Target, bacteriophage lambda head decoration protein D from Comamonadaceae: MSGVWEIGAALSQAQLQATIMAADAGSGSSRIRIYNTARPATIGTAHADAPQAEIVLAKPCASIVDGLLVLHPADEAGAMVLQQGLPRWGDWVSAAGAVLVRGDVTDTAHDGCWRVMGGLTPAGETSPLLYAGGLVVLGSTTLS

Starting design, a 93-residue minibinder: SDAEEERRLRRRLQRDLRRLARLVAAGDDERYVREAREVLQARGLPEKLLRRLVNVLELPTRAEKEAMFAGQAEVVLKKARGRFRRRAAARRQ

Predicted starting complex, target first:
């Protein structure tokens, strides 16, 4: 049996604020890079994959609402899809270029870390098929 | 109410988008582009969305065009929700 800490609201708030500061640190903007390739084994594994799309975030990149981090895309119309495919995983990349977090991508009807809209999800899949030249938007995605 | 007005505007846009979907299915590309522009203008939506809707026509098959349009229509609806909410609030002031 392992113990589990219960995090109080003040500490949770401070952790979310630190996340925003880490993402916004540096010149420029943070972004969610979406990939339709196989996810690397670990966050530290080198890859040369091209992003399927980059969802640039505003600065500040997020706000804290009811104890949850709510991301703010810079372009309300969404991000352009650069290559056709099913998005599989994505990175939150800081303004300084560091990969902060990585997670799986799904449509908004599934429980992926990054939930996106912009295509139809084929039978047997959990993410939408995106077409080059279309738009992708970040759906109801929250971080705690 | 503001919520009723927002729902009315959204249902009207949904009807417009279904009409556009039928034009894509029918292969009536010139009418599709013309009416897509008219829908975006009538609903106060950004003109850059027209380019995304026109890009649907570059796919090689009718089935792909229809699938891409369906996904992009949901993006248009999401963008419109914020604008309709703001319009409803501004009308009250």
């Amino acid at each position: 049996m392992s113990g589990v800490w219960e995090i109080g609201a003040a500490l949770s708030q401070a952790q979310l604020q630190a996340t925003i500061m880490a993402a916004d640190a540096g010149s420029g903007s943070s972004r969610i890079r979406i990939y339709n390739t196989a996810r690397p084994a670990t966050i530290g594994t080198a890859h040369a994959d091209a992003p399927q799309a980059e969802i640039v975030l505003a600065k500040p990149c997020a706000s804290i609402v009811d104890g949850l981090l709510v991301l703010h895309p810079a372009d309300e119309a969404g991000a352009m899809v650069l290559q056709q495919g099913l998005p599989r995983w994505g990175d939150w990349v800081s303004a300084a270029g560091a990969v902060l977090v990585r997670g799986d991508v799904t449509d908004t009807a599934h429980d992926g870390c990054w939930r996106v809209m912009g295509g139809l999800t084929p039978a047997g899949e959990t993410s939408p098929l995106l077409y080059a030249g279309g738009l992708v938007v970040l759906g109801s995605t929250t971080l705690s | 109410s503001d919520a009723e007005e927002e729902r009315r505007l959204r249902r009207r846009l949904q009807r417009d988008l279904r009409r556009l979907a039928r034009l894509v299915a029918a292969g009536d590309d010139e009418r599709y582009v013309r009416e897509a522009r008219e829908v975006l203008q009538a609903r106060g939506l950004p003109e850059k969305l027209l380019r995304r809707l026109v890009n649907v026509l570059e796919l090689p098959t009718r089935a792909e065009k229809e699938a891409m349009f369906a996904g992009q229509a949901e993006v248009v609806l999401k963008k419109a929700r914020g604008r309709f909410r703001r319009r409803a609030a501004a009308r009250r002031q």

The site on the target combined strand residues Met117, Leu135 and Val137 with loops carrying Leu120, Tyr131, several glycines and the acidic pair Asp75 and Glu76. The binder met it mainly through helices 3 and 4. All structures and binding effects described here were inferred by computation, not observed. Each candidate was built on and compared with the baseline, the best design up to that point.

## Candidate 1: positions 72 and 79

Gln72 to Ile with Lys79 to Arg, both in helix 4, was predicted to be severely damaging. Gln72 had hydrogen-bonded to the target backbone at Gly118 and Leu135, and Lys79 at Glu76. Isoleucine cannot make glutamine's side-chain bonds, a plausible cost, but the candidate could not be placed reliably and neither substitution was isolated.

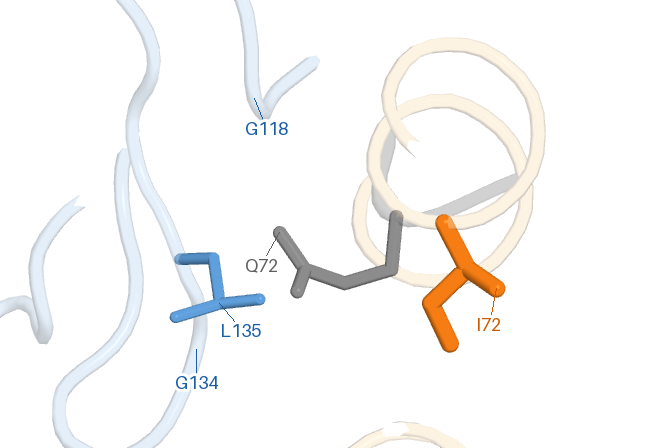
Gln72 to Ile overlaid on the baseline pose, with the old side chain gray, the new one orange, and target Gly118, Gly134 and Leu135 blue. Here and below, any dashes link polar atoms that lie close in one sampled model; a bond that most other predictions lack is treated as absent in the text.

## Candidate 2: positions 64 and 72

Changing Glu64 to Met and Gln72 to Tyr in helix 4 was predicted to impair binding greatly. Glu64 had only grazed target Gln84 and Tyr131, whereas Gln72 lay against target Gly134. No dependable complex emerged, though a rigid ring would probably struggle to reproduce glutamine's bonds to the backbone.

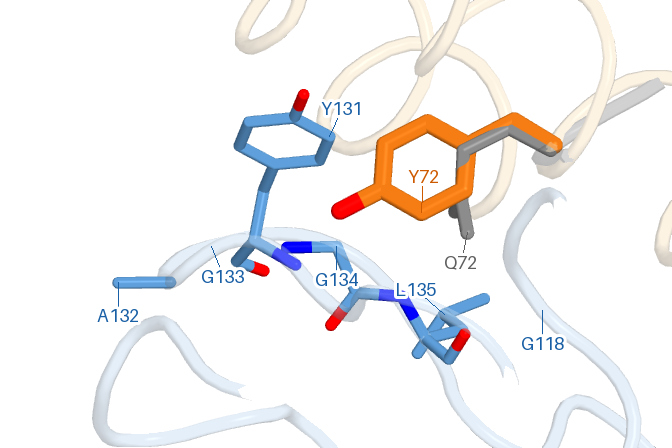
Gln72 to Tyr overlaid on the baseline pose, near target Gly118 and Tyr131 through Leu135.

## Candidate 3: positions 48 and 68

Lys48 to Asn with Met68 to Arg was predicted to be highly damaging. In helix 3, Lys48 had formed a salt bridge with target Asp75, while Met68 in helix 4 rested on target Tyr131. Removing the first charge or putting a new one into a hydrophobic contact could each have hurt, and the resulting geometry was uncertain.

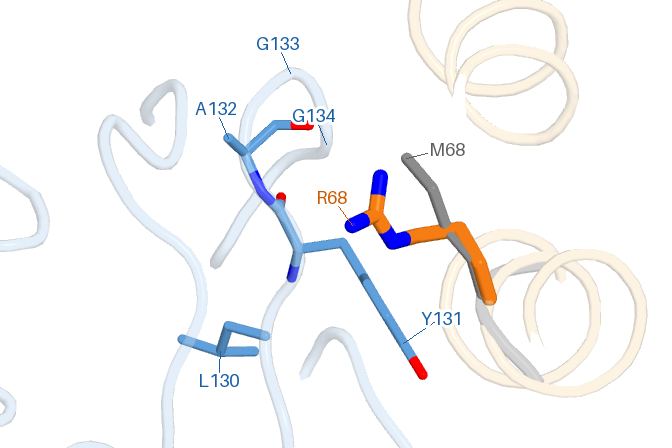
Met68 to Arg overlaid on the baseline pose, beside target Leu130 through Gly134.

## Candidate 4: positions 52 and 75

Together, Arg52 to Gln and Val75 to Trp were predicted to impair binding sharply. Arg52, in helix 3, had hydrogen-bonded to the backbone of target Gly133, and Val75, in helix 4, sat on target Leu135 and Val137. Glutamine's shorter reach or tryptophan's bulk might have been responsible, but there was no trustworthy pose to check.

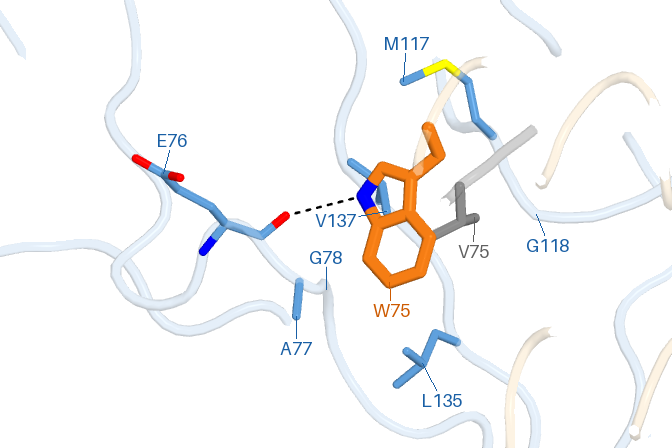
Val75 to Trp, with target residues including Met117, Leu135 and Val137.

## Candidate 5: positions 52 and 86

Heavy damage was predicted for Arg52 to Asp with Arg86 to Gly, and the binding mode was unresolved. Aspartate cannot donate the bond that Arg52 gave target Gly133. Arg86 had only brushed target Glu76, but glycine can loosen a helix, and losing both positive charges may have suited the site's acidic loop poorly.

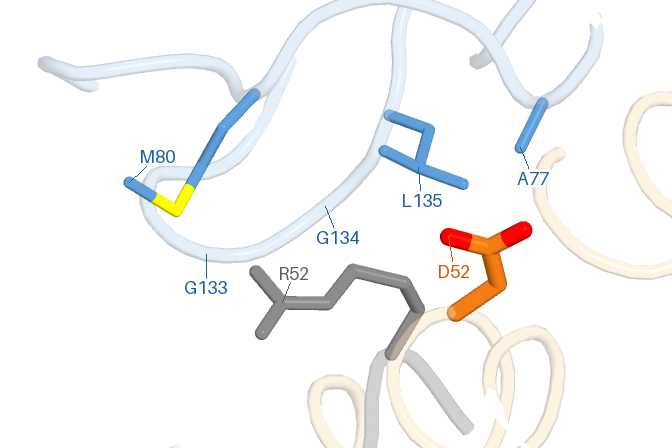
Arg52 to Asp overlaid on the baseline pose, near target Met80, Gly133 and Leu135.

## Candidate 6: positions 70 and 74

Ala70 to Ile and Glu74 to Asp, both in helix 4, were jointly predicted to be very damaging. Ala70 had fitted against target Leu120, and Glu74 scarcely reached target Met117. The candidate had no reliable placement. Isoleucine may have crowded the contact, and both new residues favor helices less than those they replaced.

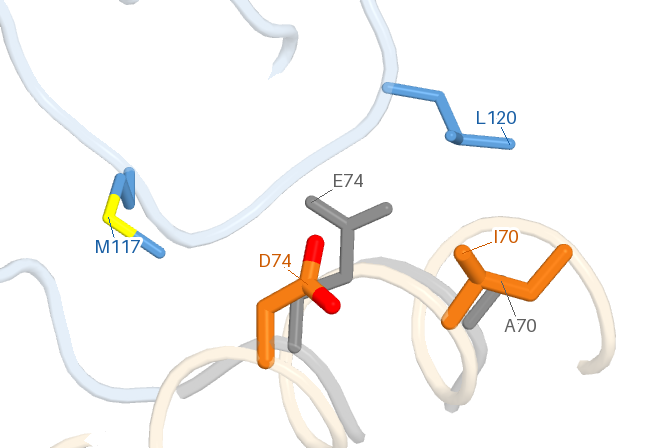
Ala70 to Ile and Glu74 to Asp, opposite target Met117 and Leu120.

## Candidate 7: position 52

Arg52 to Tyr was predicted to improve binding greatly. The tyrosine gave up the bond to target Gly133, kept contact with Leu135 and added Met80 and Gly134. Elsewhere, binder Gln72 settled against target Leu135, and binder Lys78 lost its bond to the backbone of target Leu138. A broad, uncharged ring apparently suited this largely nonpolar patch better than arginine did. This became the baseline.

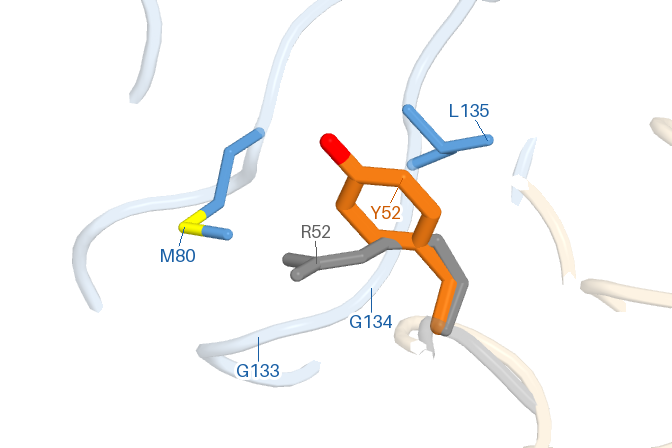
Arg52 to Tyr, with target Met80, Gly133, Gly134 and Leu135.

## Candidate 8: positions 79 and 82

Lys79 to Val with Gly82 to Arg was predicted to be advantageous. Valine stayed against target Glu76 and Ala77, though without lysine's backbone bond or its contact with Val137. Where Gly82 had made no lasting contact, arginine hydrogen-bonded to the target backbone at Glu76 and Leu138, and neighboring Arg83 gained a salt bridge to target Glu76. Engaging more of helix 4, and perhaps stiffening it by replacing glycine, could explain the gain. Both substitutions were carried forward.

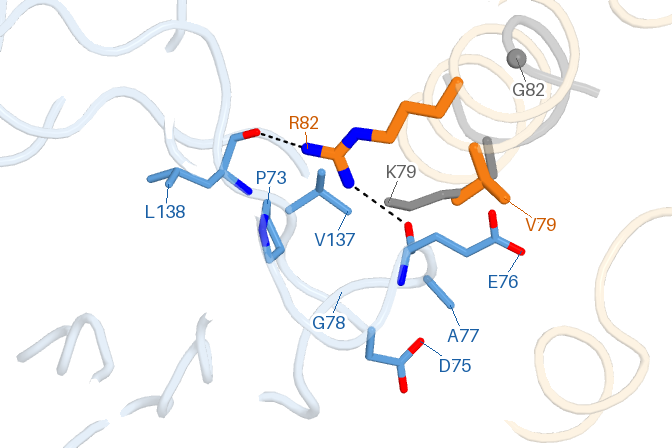
Lys79 to Val and Gly82 to Arg, near target Glu76, Ala77, Val137 and Leu138.

## Candidate 9: positions 70 and 79

Substituting Ala70 to Trp and Val79 to Phe was predicted to impair binding. The rings found no new partners on the target: Trp70 still met Leu120, and Phe79 met Glu76 and Ala77. Meanwhile, binder Arg82 and Arg83 lost their interactions with target Glu76, suggesting that the added bulk disturbed the seating of helix 4.

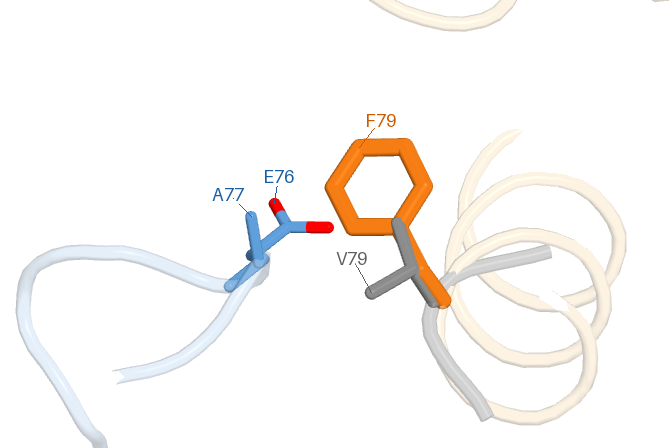
Val79 to Phe, beside target Glu76 and Ala77.

## Candidate 10: positions 52 and 78

Tyr52 to Ala with Lys78 to Glu was predicted to improve binding. Of tyrosine's target contacts, alanine kept only Leu135, while Glu78 lay on target Met117 as lysine had. Binder Pro46 now reached target Ala77, and Lys48 gained contact with target Leu135 and a bond to the Gly78 backbone. In exchange, Val79 left target Ala77 and Arg82 lost its bond to target Glu76. The smaller residue at 52 may have let helix 3 settle closer, though its effect was not isolated. Both substitutions entered the baseline.

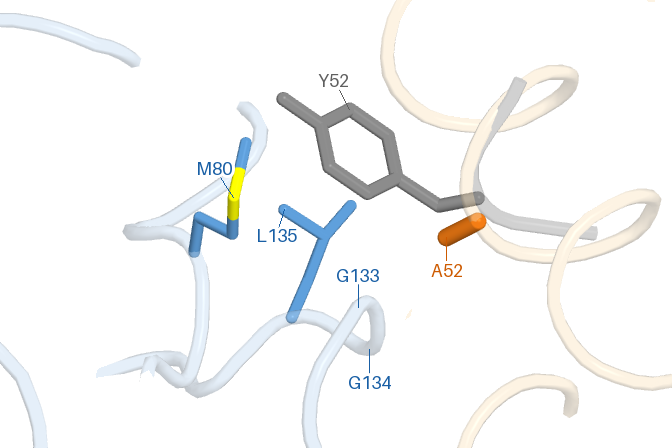
Tyr52 to Ala, with target Met80 and Gly133 through Leu135.

## Candidate 11: positions 75 and 79

Val75 to Leu plus Val79 to Ile was predicted to be tolerated, with no clear gain. On the target, leucine added Gly118 and Val136 to the existing Leu135 and Val137 contacts, and isoleucine traded Glu76 for Ala77 and Val137. Binder Gln72 lost its packing against target Leu135, perhaps offsetting these additions. The baseline stayed.

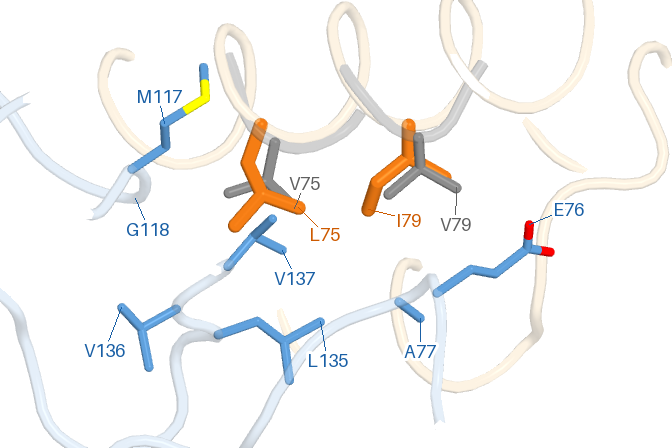
Val75 to Leu and Val79 to Ile, near target Glu76, Ala77, Gly118 and Leu135 through Val137.

## Candidate 12: position 72

On its own, Gln72 to Phe was predicted to be damaging. The ring touched target Leu135 but lost the Gly134 contact and the backbone bonds to Gly118 and Leu135. Binder Val75 also came away from target Leu135. This single substitution suggested that nonpolar contact could not stand in for glutamine's amide, which can both donate and accept hydrogen bonds.

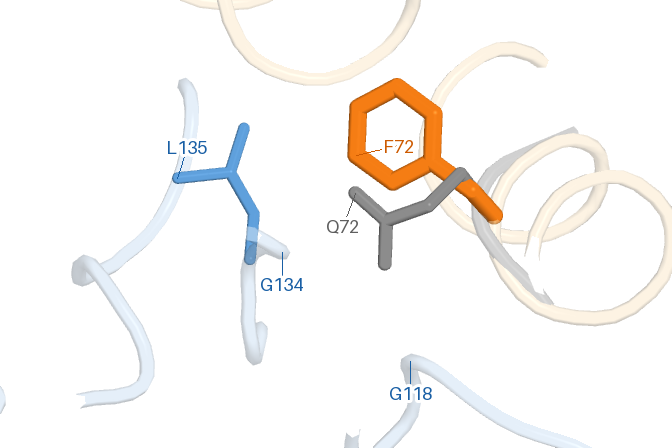
Gln72 to Phe, with target Gly118, Gly134 and Leu135.

## Candidate 13: positions 75 and 86

Val75 to Gly with Arg86 to Lys was predicted to leave binding about unchanged. Glycine lost target Leu135 and only skimmed Val137, while lysine dropped the salt bridge that Arg86 by then made with target Glu76. Binder Ala52 and Val79 picked up target Gly134 and Ala77, respectively, but the contacts did not fully explain the tolerance. Neither substitution was kept.

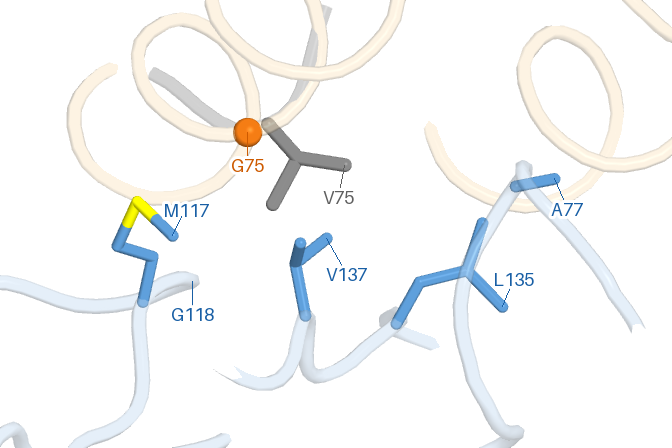
Val75 to Gly, near target Met117, Leu135 and Val137.

## Candidate 14: positions 75 and 83

The pairing of Val75 to Asn and Arg83 to Lys was predicted to be tolerated, ranking about level with the baseline. Asparagine stayed on target Val137 and hydrogen-bonded to the backbone of Gly118 and Leu135, whereas lysine lost Arg83's salt bridge with target Glu76. Gain and loss may have canceled, and the baseline was retained.

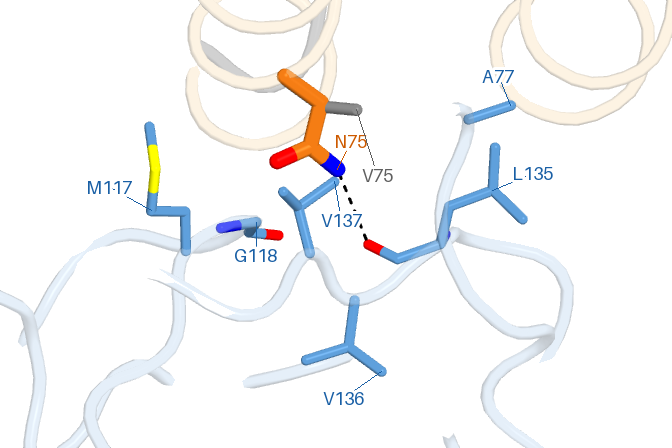
Val75 to Asn, near target Gly118, Leu135 and Val137.

## Candidate 15: position 67

Ala67 to Leu was predicted to impair binding severely. This helix 4 alanine had made only glancing contact with target Leu120 and Tyr131, yet its replacement left no credible complex. Probably there was too little room for leucine beside the target loop, so a lightly contacting residue could still matter by being small.

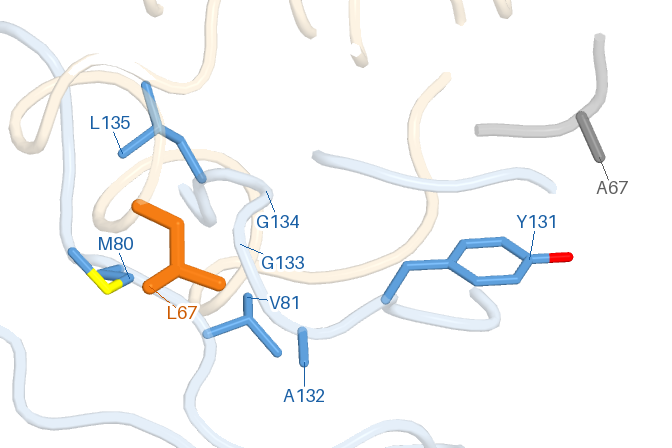
Ala67 to Leu overlaid on the baseline pose, near target Met80 and Tyr131 through Leu135.

## Candidate 16: positions 48 and 72

Lys48 to Tyr with Gln72 to Arg was predicted to be strongly damaging. Tyrosine could not preserve the salt bridge to target Asp75, and arginine was probably too long to copy glutamine's bonds to target Gly118 and Leu135. The pose was uncertain, and the two effects could not be separated.

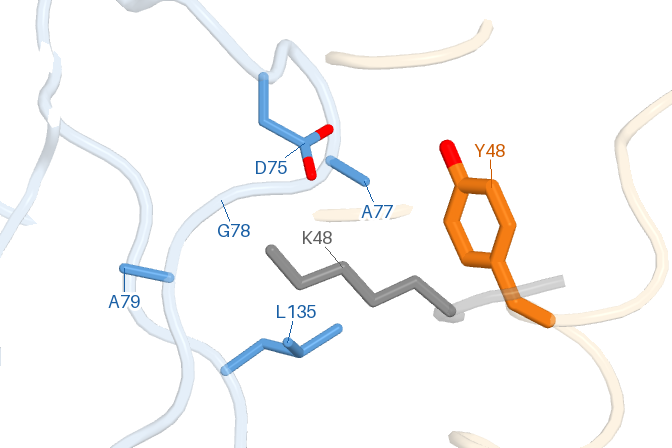
Lys48 to Tyr, near target Asp75, Ala77, Gly78 and Leu135.

## The best design and what the target favors

Candidate 10 was best overall and was predicted to bind far better than the start, with a confidently modelled interface. It carried Arg52 to Ala, Lys78 to Glu, Lys79 to Val and Gly82 to Arg.

Its sequence: SDAEEERRLRRRLQRDLRRLARLVAAGDDERYVREAREVLQARGLPEKLLRALVNVLELPTRAEKEAMFAGQAEVVLEVARRRFRRRAAARRQ

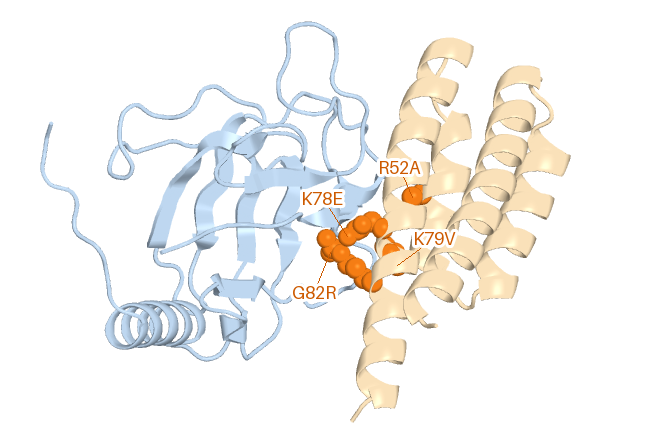
The whole final complex, with the target pale blue, the binder pale orange and side chains that differ from the start as orange spheres.

The predictions favored polar side chains that reached the target's exposed backbone: binder Gln72 to Gly118 and Leu135, Asn55 to Gly133, and Arg82, introduced alongside Val79, to Leu138. Binder Lys48 paired with target Asp75, and Arg83 and Arg86 with Glu76, although each of those arginine bridges was dispensable in one paired candidate. Nonpolar contact came from binder Leu59 and Met68 on target Tyr131, and Ala70 on target Leu120.

On the binder, position 52 did well as tyrosine, or as alanine alongside Glu78, and position 75 accepted small to medium side chains, polar or not. The predictions argued most directly against replacing Gln72 or enlarging Ala67. More tentatively, since the substitutions came in pairs, they disfavored losing Lys48 or Met68, placing an acid at 52, adding bulk at 70, and putting large aromatic rings at 75 or 79.